Side-chain swaps in a nanobody against a Campylobacterota plasmid stabilization protein

The site on this plasmid stabilization protein from Campylobacterota posed a problem of mixed chemistry. Its strands exposed isoleucines and valines right beside aspartate, glutamate, lysine and arginine, with a proline at the start of a neighbouring helix. Covering nonpolar surface usually helps a complex form, but stripping water from a charged group is costly unless a new partner takes its place.

The target sequence was: MRIEKNPSFNDRLFSILKYIAINNPANAKNFKKELDKKITALLNMPFKYRQSIYHDDINVRDLVFKGYTITYIIDNDIIVIIDIFKWENR

The starting binder, a nanobody (VHH), was: QVQLQESGGGLVQPGGSLRLSCAASGFTVDSYSMSWVRQAPGEGREWVSYIRRNSDKAYYARSVKGRFTIARDNVKNTLYLLMDSLKSDDTAVYYCARASGGSAGSVGFWHWGQGTQVTVSS

The predicted pose of the binder on its target:
């Protein structure tokens, strides 16, 4: 299995990290480090997190992390990270 | 090499329809999972739709589900986005993107084109 990150996820993550870093660069660094660990752990347990409440498909999952939702698709041997957003804003 | 060329954008009224095309070269569109992404002025890229490699299985962002359809034409080696019931919020540059096909756990680079402008206004 491998992980692929859609450009939309990368753009939104960058904006989130930039926002956190304005007041505390160390928190932004820790946020990314912890999120990367959780995303990488999906390689061993792709169905660990629940089915997305935003999609009606068992292969679309939501990982919740520090008030953010990361939506990913399990596509055979690929895990595609497609989006990150605040729960309240979706 | 790998190239993606979007076309079919334009000015359309609310409620209208458009078909976007993404002509691919350097690879076959069926062999890679592909996405449509859009970018409104001053915003990051927003995922719109995804279609699995070797399959017609597709996924849609909640904001476009039921209005947009992603499809392949393997004969023309082209990816389409059929857009119906267009709204002003759909105004953006639309990009077609191909998955990297990289190794497990590696950071892959998605290939994407120059984009095509869709403007929905009365």
């Amino acid at each position: 299995m491998r992980i692929e990150k859609n450009p939309s996820f990368n753009d939104r993550l960058f904006s989130i990290l930039k926002y956190i870093a304005i007041n505390n660069p160390a928190n932004a660094k820790n946020f990314k480090k912890e999120l990367d660990k959780k995303i990488t752990a999906l390689l061993n347990m792709p169905f660990k997190y629940r089915q997305s409440i935003y999609h009606d498909d068992i292969n679309v999952r939501d990982l919740v992390f520090k008030g953010y939702t990361i939506t990913y698709i399990i596509d055979n041997d690929i895990i595609v990270i497609i989006d990150i957003f605040k729960w309240e804003n979706r | 090499q790998v190239q993606l060329q979007e076309s079919g954008g334009g000015l359309v009224q609310p409620g209208g329809s458009l078909r976007l095309s993404c002509a691919a070269s350097g690879f076959t569109v069926d062999s890679y999972s592909m996405s449509w992404v859009r970018q409104a002025p001053g915003e990051g890229r927003e995922w719109v739709s995804y279609i699995r490699r070797n399959s017609d299985k597709a996924y849609y962002a909640r904001s476009v589900k039921g209005r947009f359809t992603i499809a392949r034409d393997n004969v023309k080696n082209t990816l389409y986005l059929l857009m119906d019931s267009l709204k002003s919020d759909d105004t953006a540059v639309y990009y077609c993107a191909r998955a990297s096909g990289g190794s497990a756990g590696s950071v892959g680079f998605w290939h994407w084109g120059q984009g095509t402008q869709v403007t929905v206004s009365s």

Residues were numbered sequentially along each chain, without an antibody numbering scheme. Every structure and every change in binding described here came from a computational prediction of the interface, and none was measured. A script chose the swaps, and each mutant was made from, and compared with, the best design so far.

In the starting model, the binder's CDR2 lay against target I73, D75 and V80 and reached target D57, while CDR3 followed the target's N-terminal stretch from R2 to P7. The framework also took part, with binder R45 forming a salt bridge to target D11 and binder W47 resting on target I82.

The first mutant changed G to A at position 102, in CDR3, and predicted binding stayed about the same. The glycine had made a backbone hydrogen bond to target R2, and the alanine kept it, as might be expected of a contact that needs no side chain. Binder W47 picked up a backbone hydrogen bond to target S8 without evident benefit. The swap was not kept.

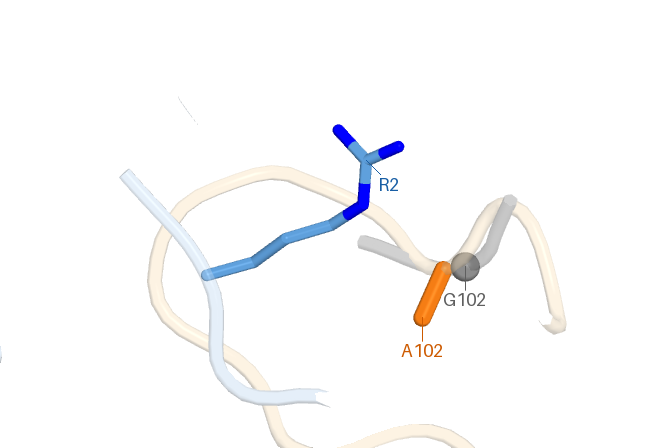
G to A at position 102 beside target R2, with the old side chain in gray, the new one in orange and the target in blue. Dashes in these pictures mark polar contacts in a single prediction; the discussion ignores those that don't recur across predictions.

Swapping A to K at position 99, also in CDR3, was computed to be unfavorable. The alanine had only grazed target E4. A lysine might in principle pair with that glutamate, but the mutant could not be placed on the target with confidence, so there were no reliable contacts to interpret. Lack of room for a long side chain was one possible cause. Alanine stayed.

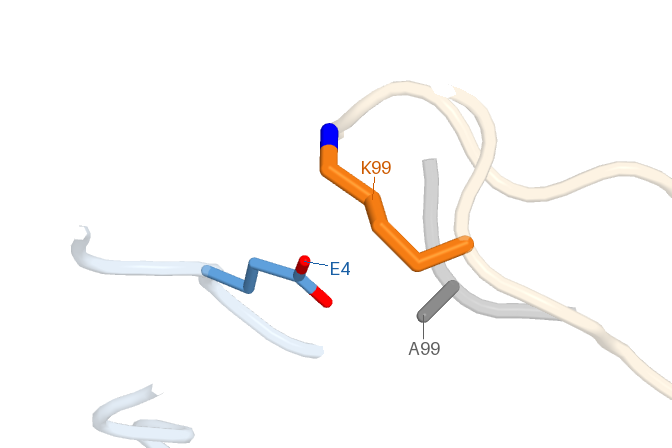
A to K at position 99, shown with target E4.

With Y to N at position 50, in CDR2, the modelled interface deteriorated. The tyrosine had lain across target I73, D75 and V80 and hydrogen bonded to D75, serving both the nonpolar and the acidic parts of that patch. The shorter asparagine hardly reached these residues and made no such bond, which probably explained the decline. Tyrosine was retained.

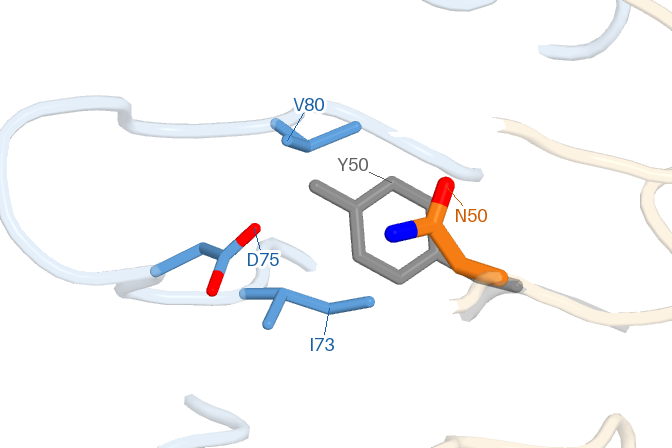
Y to N at position 50, with target I73, D75 and V80.

The mutant with W to F at position 110, in CDR3, outperformed the starting design in silico. The tryptophan had pressed against target K5, N6, P7 and V80 and donated a hydrogen bond to the K5 backbone. Phenylalanine covered the same residues plus target E4, and bonded to K5 backbone to backbone. Elsewhere, binder A99 settled against target E4, and binder G105 and S106 formed main-chain hydrogen bonds with target M1 and I3, respectively. The smaller ring seemed to let CDR3 lie closer along the target strand. This became the best design so far.

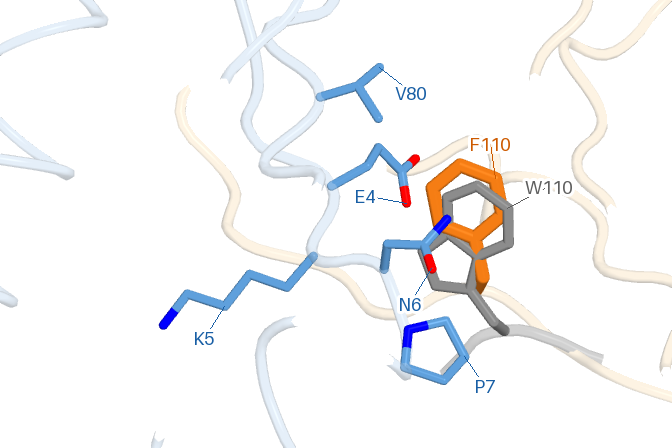
W to F at position 110, among target E4, K5, N6, P7 and V80.

A to K at position 99 was then tried with F110 in place, and predicted binding was far weaker. The alanine it replaced had been in close contact with target E4, and the lysine mutant again gave no trustworthy bound arrangement. This was consistent with a tight space in which an opposite charge could not make up for added bulk. The swap was dropped.

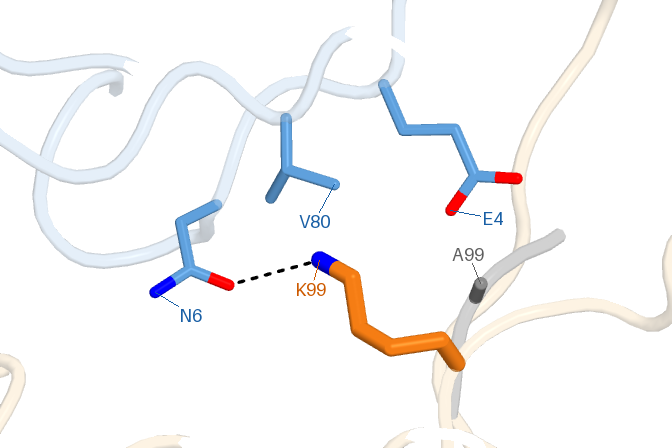
A to K at position 99, with target E4, N6 and V80.

Changing V to I at position 107, in CDR3, left the modelled interface about as good as before. Both side chains leaned on target I3 and K5, so the extra carbon was accommodated but found no new partner. Valine remained.

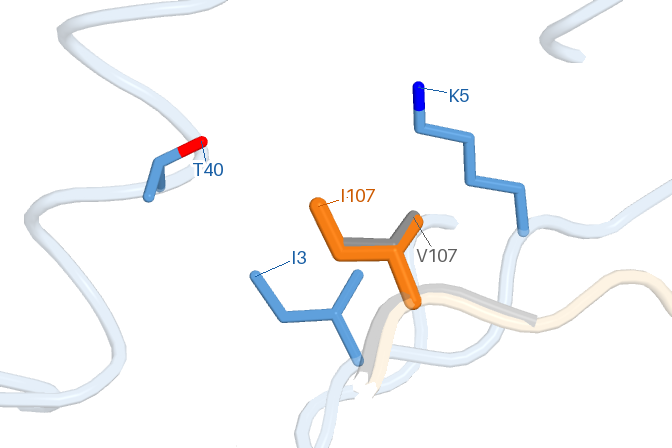
V to I at position 107, with target I3, K5 and T40.

After a swap of Y to W at position 59, in CDR2, the modelled interface improved greatly. The tyrosine had rested on target D57, V60 and I73. Tryptophan instead hydrogen bonded to D57 and lay against target I73 and D75. An indole offers a broad nonpolar face together with an NH donor, which plausibly suited an isoleucine flanked by aspartates. Binder W47 also exchanged its contact with target H55 for one with I73, while binder S33 lost its hydrogen bond to D75. The mutant, carrying W59 and F110, became the best design so far.

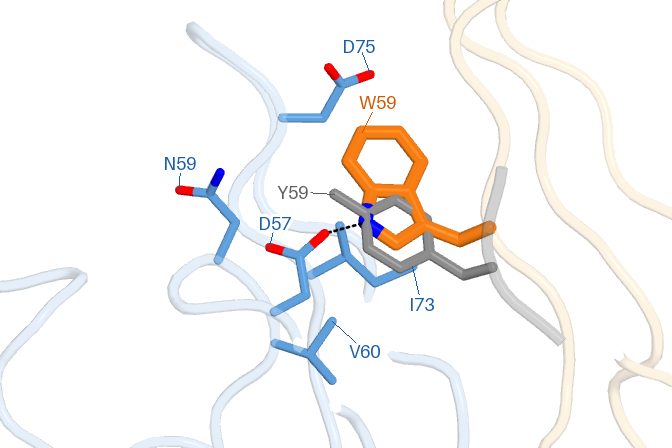
Y to W at position 59, with target D57, V60, I73 and D75.

S to L at position 33, in CDR1, was computed to be strongly unfavorable. The serine had by then been only at the fringe of target D75 and I78. Leucine reached target V80, but binder F110 lost its main-chain hydrogen bond with target K5. The larger side chain may have gained its nonpolar contact at the expense of the surrounding fit, and it was not kept.

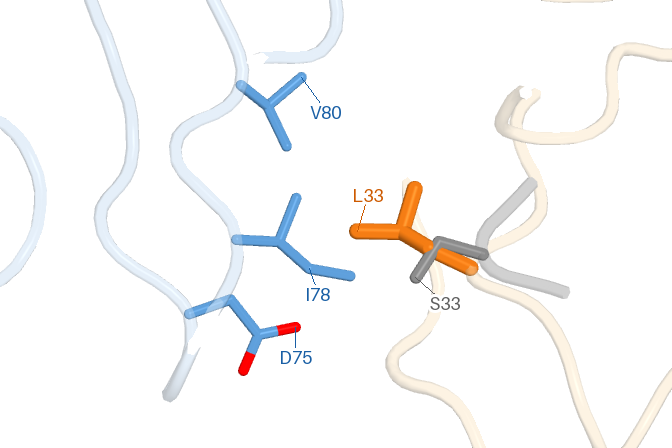
S to L at position 33, with target D75, I78 and V80.

A double mutant combined V to I at position 107 with F to D at position 109, and it performed about as well in silico as the best design so far. The isoleucine kept valine's contacts with target I3 and K5 and added target T40. At position 109, where phenylalanine had lain against target K5 and N10, aspartate formed a salt bridge to K5 and a hydrogen bond to N10. The new interactions may only have repaid the loss of the ring and the cost of desolvating a charge. Neither swap was carried forward from this mutant.

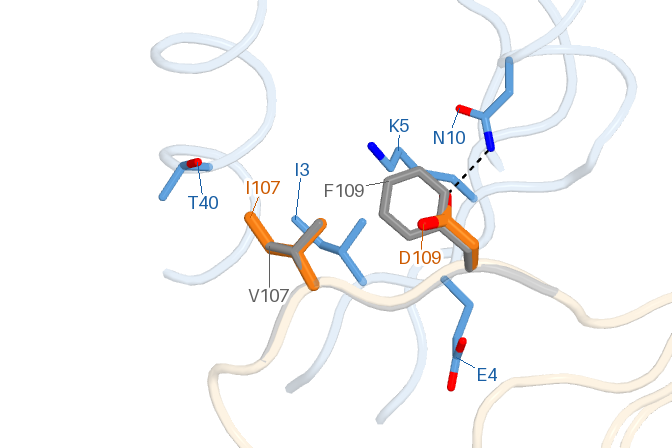
V to I at position 107 and F to D at position 109, with target I3, K5, N10 and T40.

Pairing S to L at position 33 with F to D at position 109 made predicted binding weaker. The leucine this time sat against target I78, which serine had scarcely reached, and the aspartate again replaced the ring's contacts with a salt bridge to target K5 and a hydrogen bond to target N10. Leucine was the likelier cause, since alone it had produced an even larger decline. The pair was set aside.

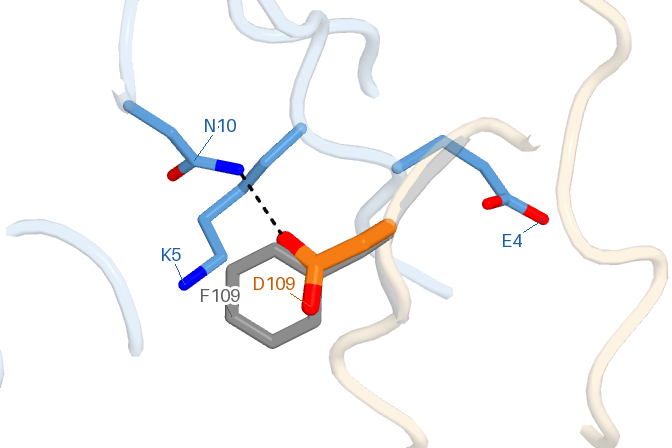
F to D at position 109, with target E4, K5 and N10.

G to D at position 102 was computed to be roughly neutral. The aspartate formed a salt bridge with target R2 in place of glycine's backbone hydrogen bond, and binder G101 took over a backbone bond to that arginine. Binder G105, however, lost its main-chain bond with target M1. The gains and losses appeared to cancel, and glycine stayed.

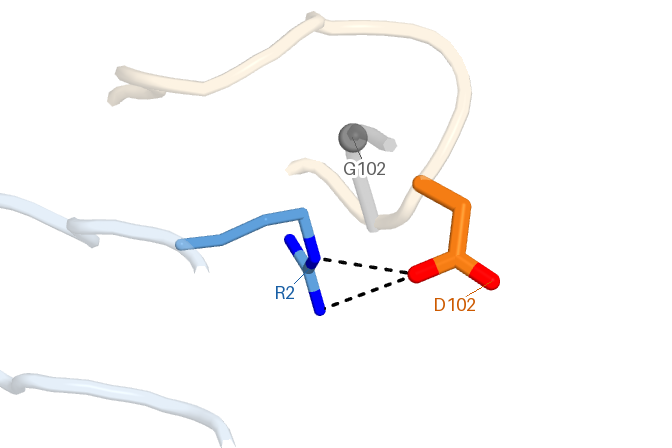
G to D at position 102, next to target R2.

The mutant with A to H at position 99 underperformed by a wide margin in silico. Histidine hydrogen bonded to target E4, where alanine had simply nestled, but contacts shifted well beyond that spot. Binder S35 lost its hydrogen bond to target N6, and binder W47 left target I73 for N6. Apparent gains, including a hydrogen bond from binder S33 to target D75 and the separation of binder R53 from the like-charged target R2, did not compensate. As with lysine, crowding was a reasonable inference, and the swap was discarded.

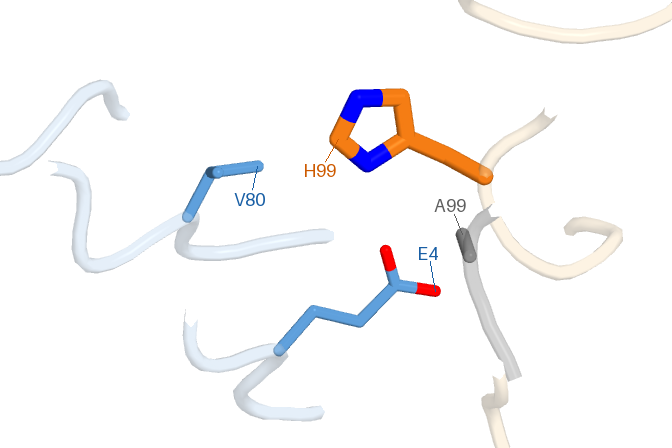
A to H at position 99, with target E4 and V80.

Predicted binding hardly moved with R to Q at position 52, in CDR2. Glutamine stayed against target D75 and replaced arginine's salt bridge with a hydrogen bond, while binder K57 lost its salt bridge to target D57. A neutral donor therefore seemed an adequate partner for D75 at this position. With nothing gained, arginine was retained.

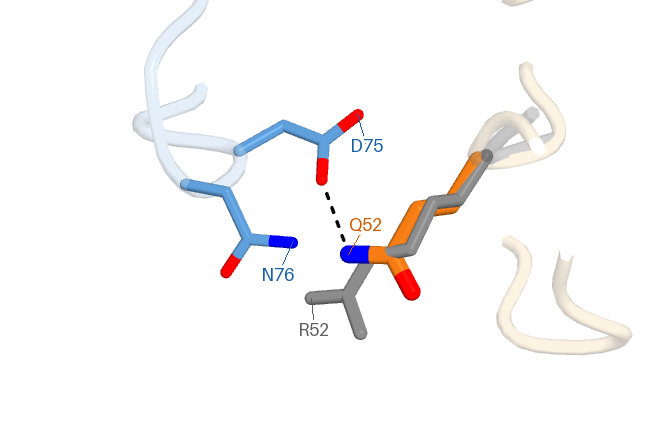
R to Q at position 52, with target D75 and N76.

On swapping A to W at position 97, at the base of CDR3, the modelled interface deteriorated sharply. Tryptophan made fuller contact with target P7, which alanine had just brushed. Further along the loop, however, binder A99 came away from target E4, binder G101 lost its backbone hydrogen bond to E4, and binder G105 lost its main-chain bond with target M1. The bulky ring probably pushed the loop off the strand. Alanine was kept.

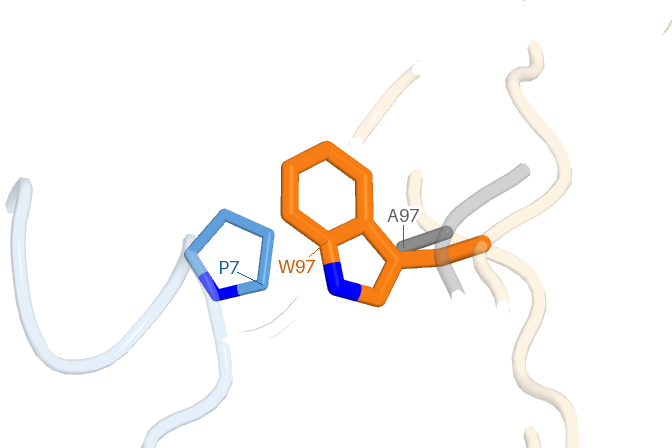
A to W at position 97, beside target P7.

S to N at position 103, in CDR3, made no appreciable difference in silico. Serine and asparagine both lay at the very edge of contact with target R2, suggesting that this side chain contributed little to the interface. The design was left as it was.

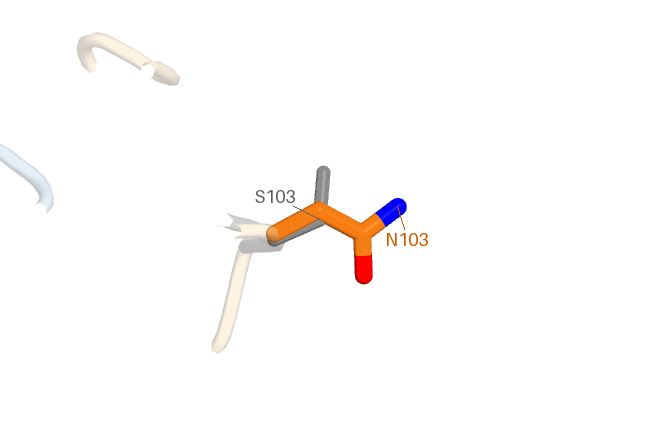
S to N at position 103, with no target residue near enough to be drawn.

With V to L at position 107, predicted binding was weaker. Valine had touched both target I3 and K5, whereas leucine held on to I3 alone. Isoleucine, of the same size as leucine, had kept both contacts and been tolerated, so shape was the likely issue. Valine and isoleucine branch at the beta carbon, which places bulk near the main chain and favors an extended backbone. Valine stayed.

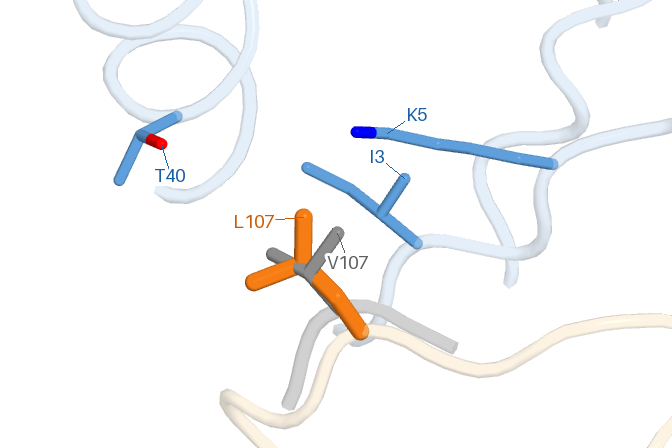
V to L at position 107, with target I3, K5 and T40.

A to M at position 104, in CDR3, came out about level with the best design so far in silico. Alanine had made only glancing contact with target M1 and R2, and methionine lay more fully against M1. Chain ends are often mobile and exposed, which may be why this added contact counted for little. The swap was not adopted.

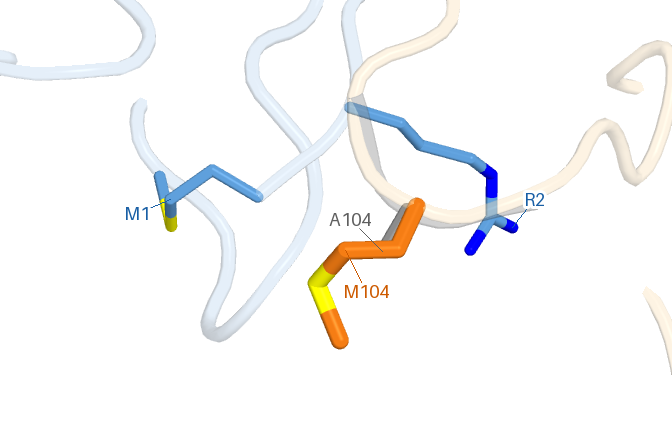
A to M at position 104, with target M1 and R2.

A to G at position 99 together with F to D at position 109 made predicted binding stronger. Glycine had less contact with target E4 than alanine had, and aspartate once more traded the ring's contacts for a salt bridge with target K5 and a hydrogen bond to target N10. Binder S33 gained a hydrogen bond to E4, binder V37 met target P7, and binder R53 met target I78, although binder K57 lost its salt bridge to target D57. Removing the methyl group may have let the surfaces settle closer, but neither swap was tested alone, so the gain could be assigned only to the pair. Both were kept.

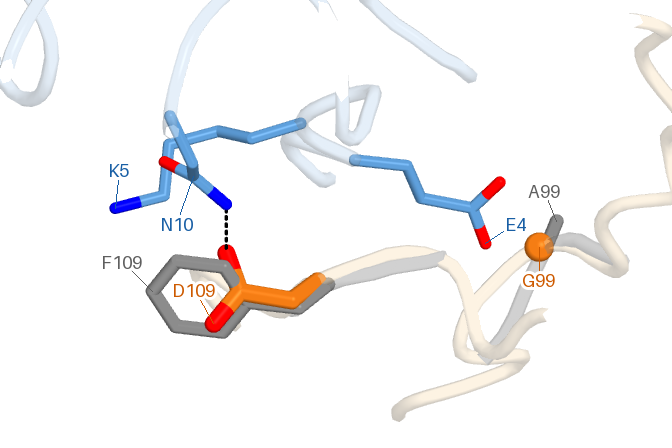
A to G at position 99 and F to D at position 109, with target E4, K5 and N10.

That mutant was the best design overall. It differed from the start by Y to W at position 59, A to G at position 99, F to D at position 109 and W to F at position 110. It far outperformed the starting design in silico, and its interface was predicted with confidence.

Its sequence was: QVQLQESGGGLVQPGGSLRLSCAASGFTVDSYSMSWVRQAPGEGREWVSYIRRNSDKAWYARSVKGRFTIARDNVKNTLYLLMDSLKSDDTAVYYCARGSGGSAGSVGDFHWGQGTQVTVSS

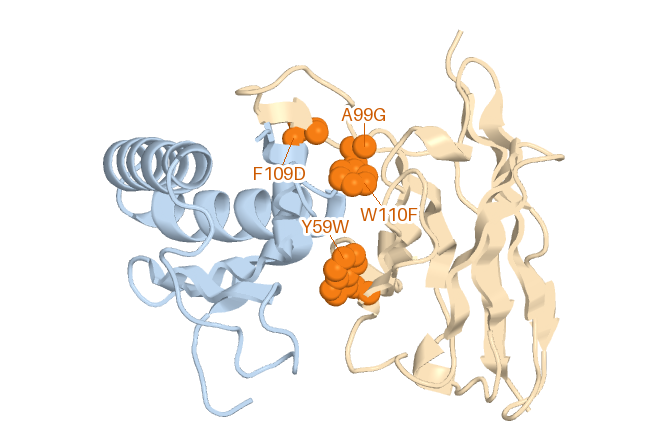
The whole final complex, with the target in pale blue, the binder in pale orange and the side chains that differ from the start as orange spheres.

Taken together, the predictions favored a binder that paired its CDR3 backbone with the target's N-terminal strand and covered the adjoining patch with aromatic rings. In the best design, binder G105, S106, G108 and F110 made main-chain hydrogen bonds along target M1, I3 and K5. Along this loop the preferred side chains were phenylalanine over tryptophan at position 110, a beta-branched residue at 107, and glycine at 99 in combination with aspartate at 109. Over target I73 and the nearby D57 and D75, the predictions favored rings that could also donate a hydrogen bond, namely tyrosine at binder position 50 and tryptophan at 59, with either arginine or glutamine serving at 52.

The predictions chiefly disfavored added bulk at binder positions 33, 97 and 99, even when the larger residue made a new contact of its own. They also went against shortening position 50 to asparagine and placing leucine at 107. Binder positions 102 to 104 tolerated the swaps tried but offered no computed gain. On this target, an extra side-chain contact appeared to matter less than preserving the close fit of the loop against the strand.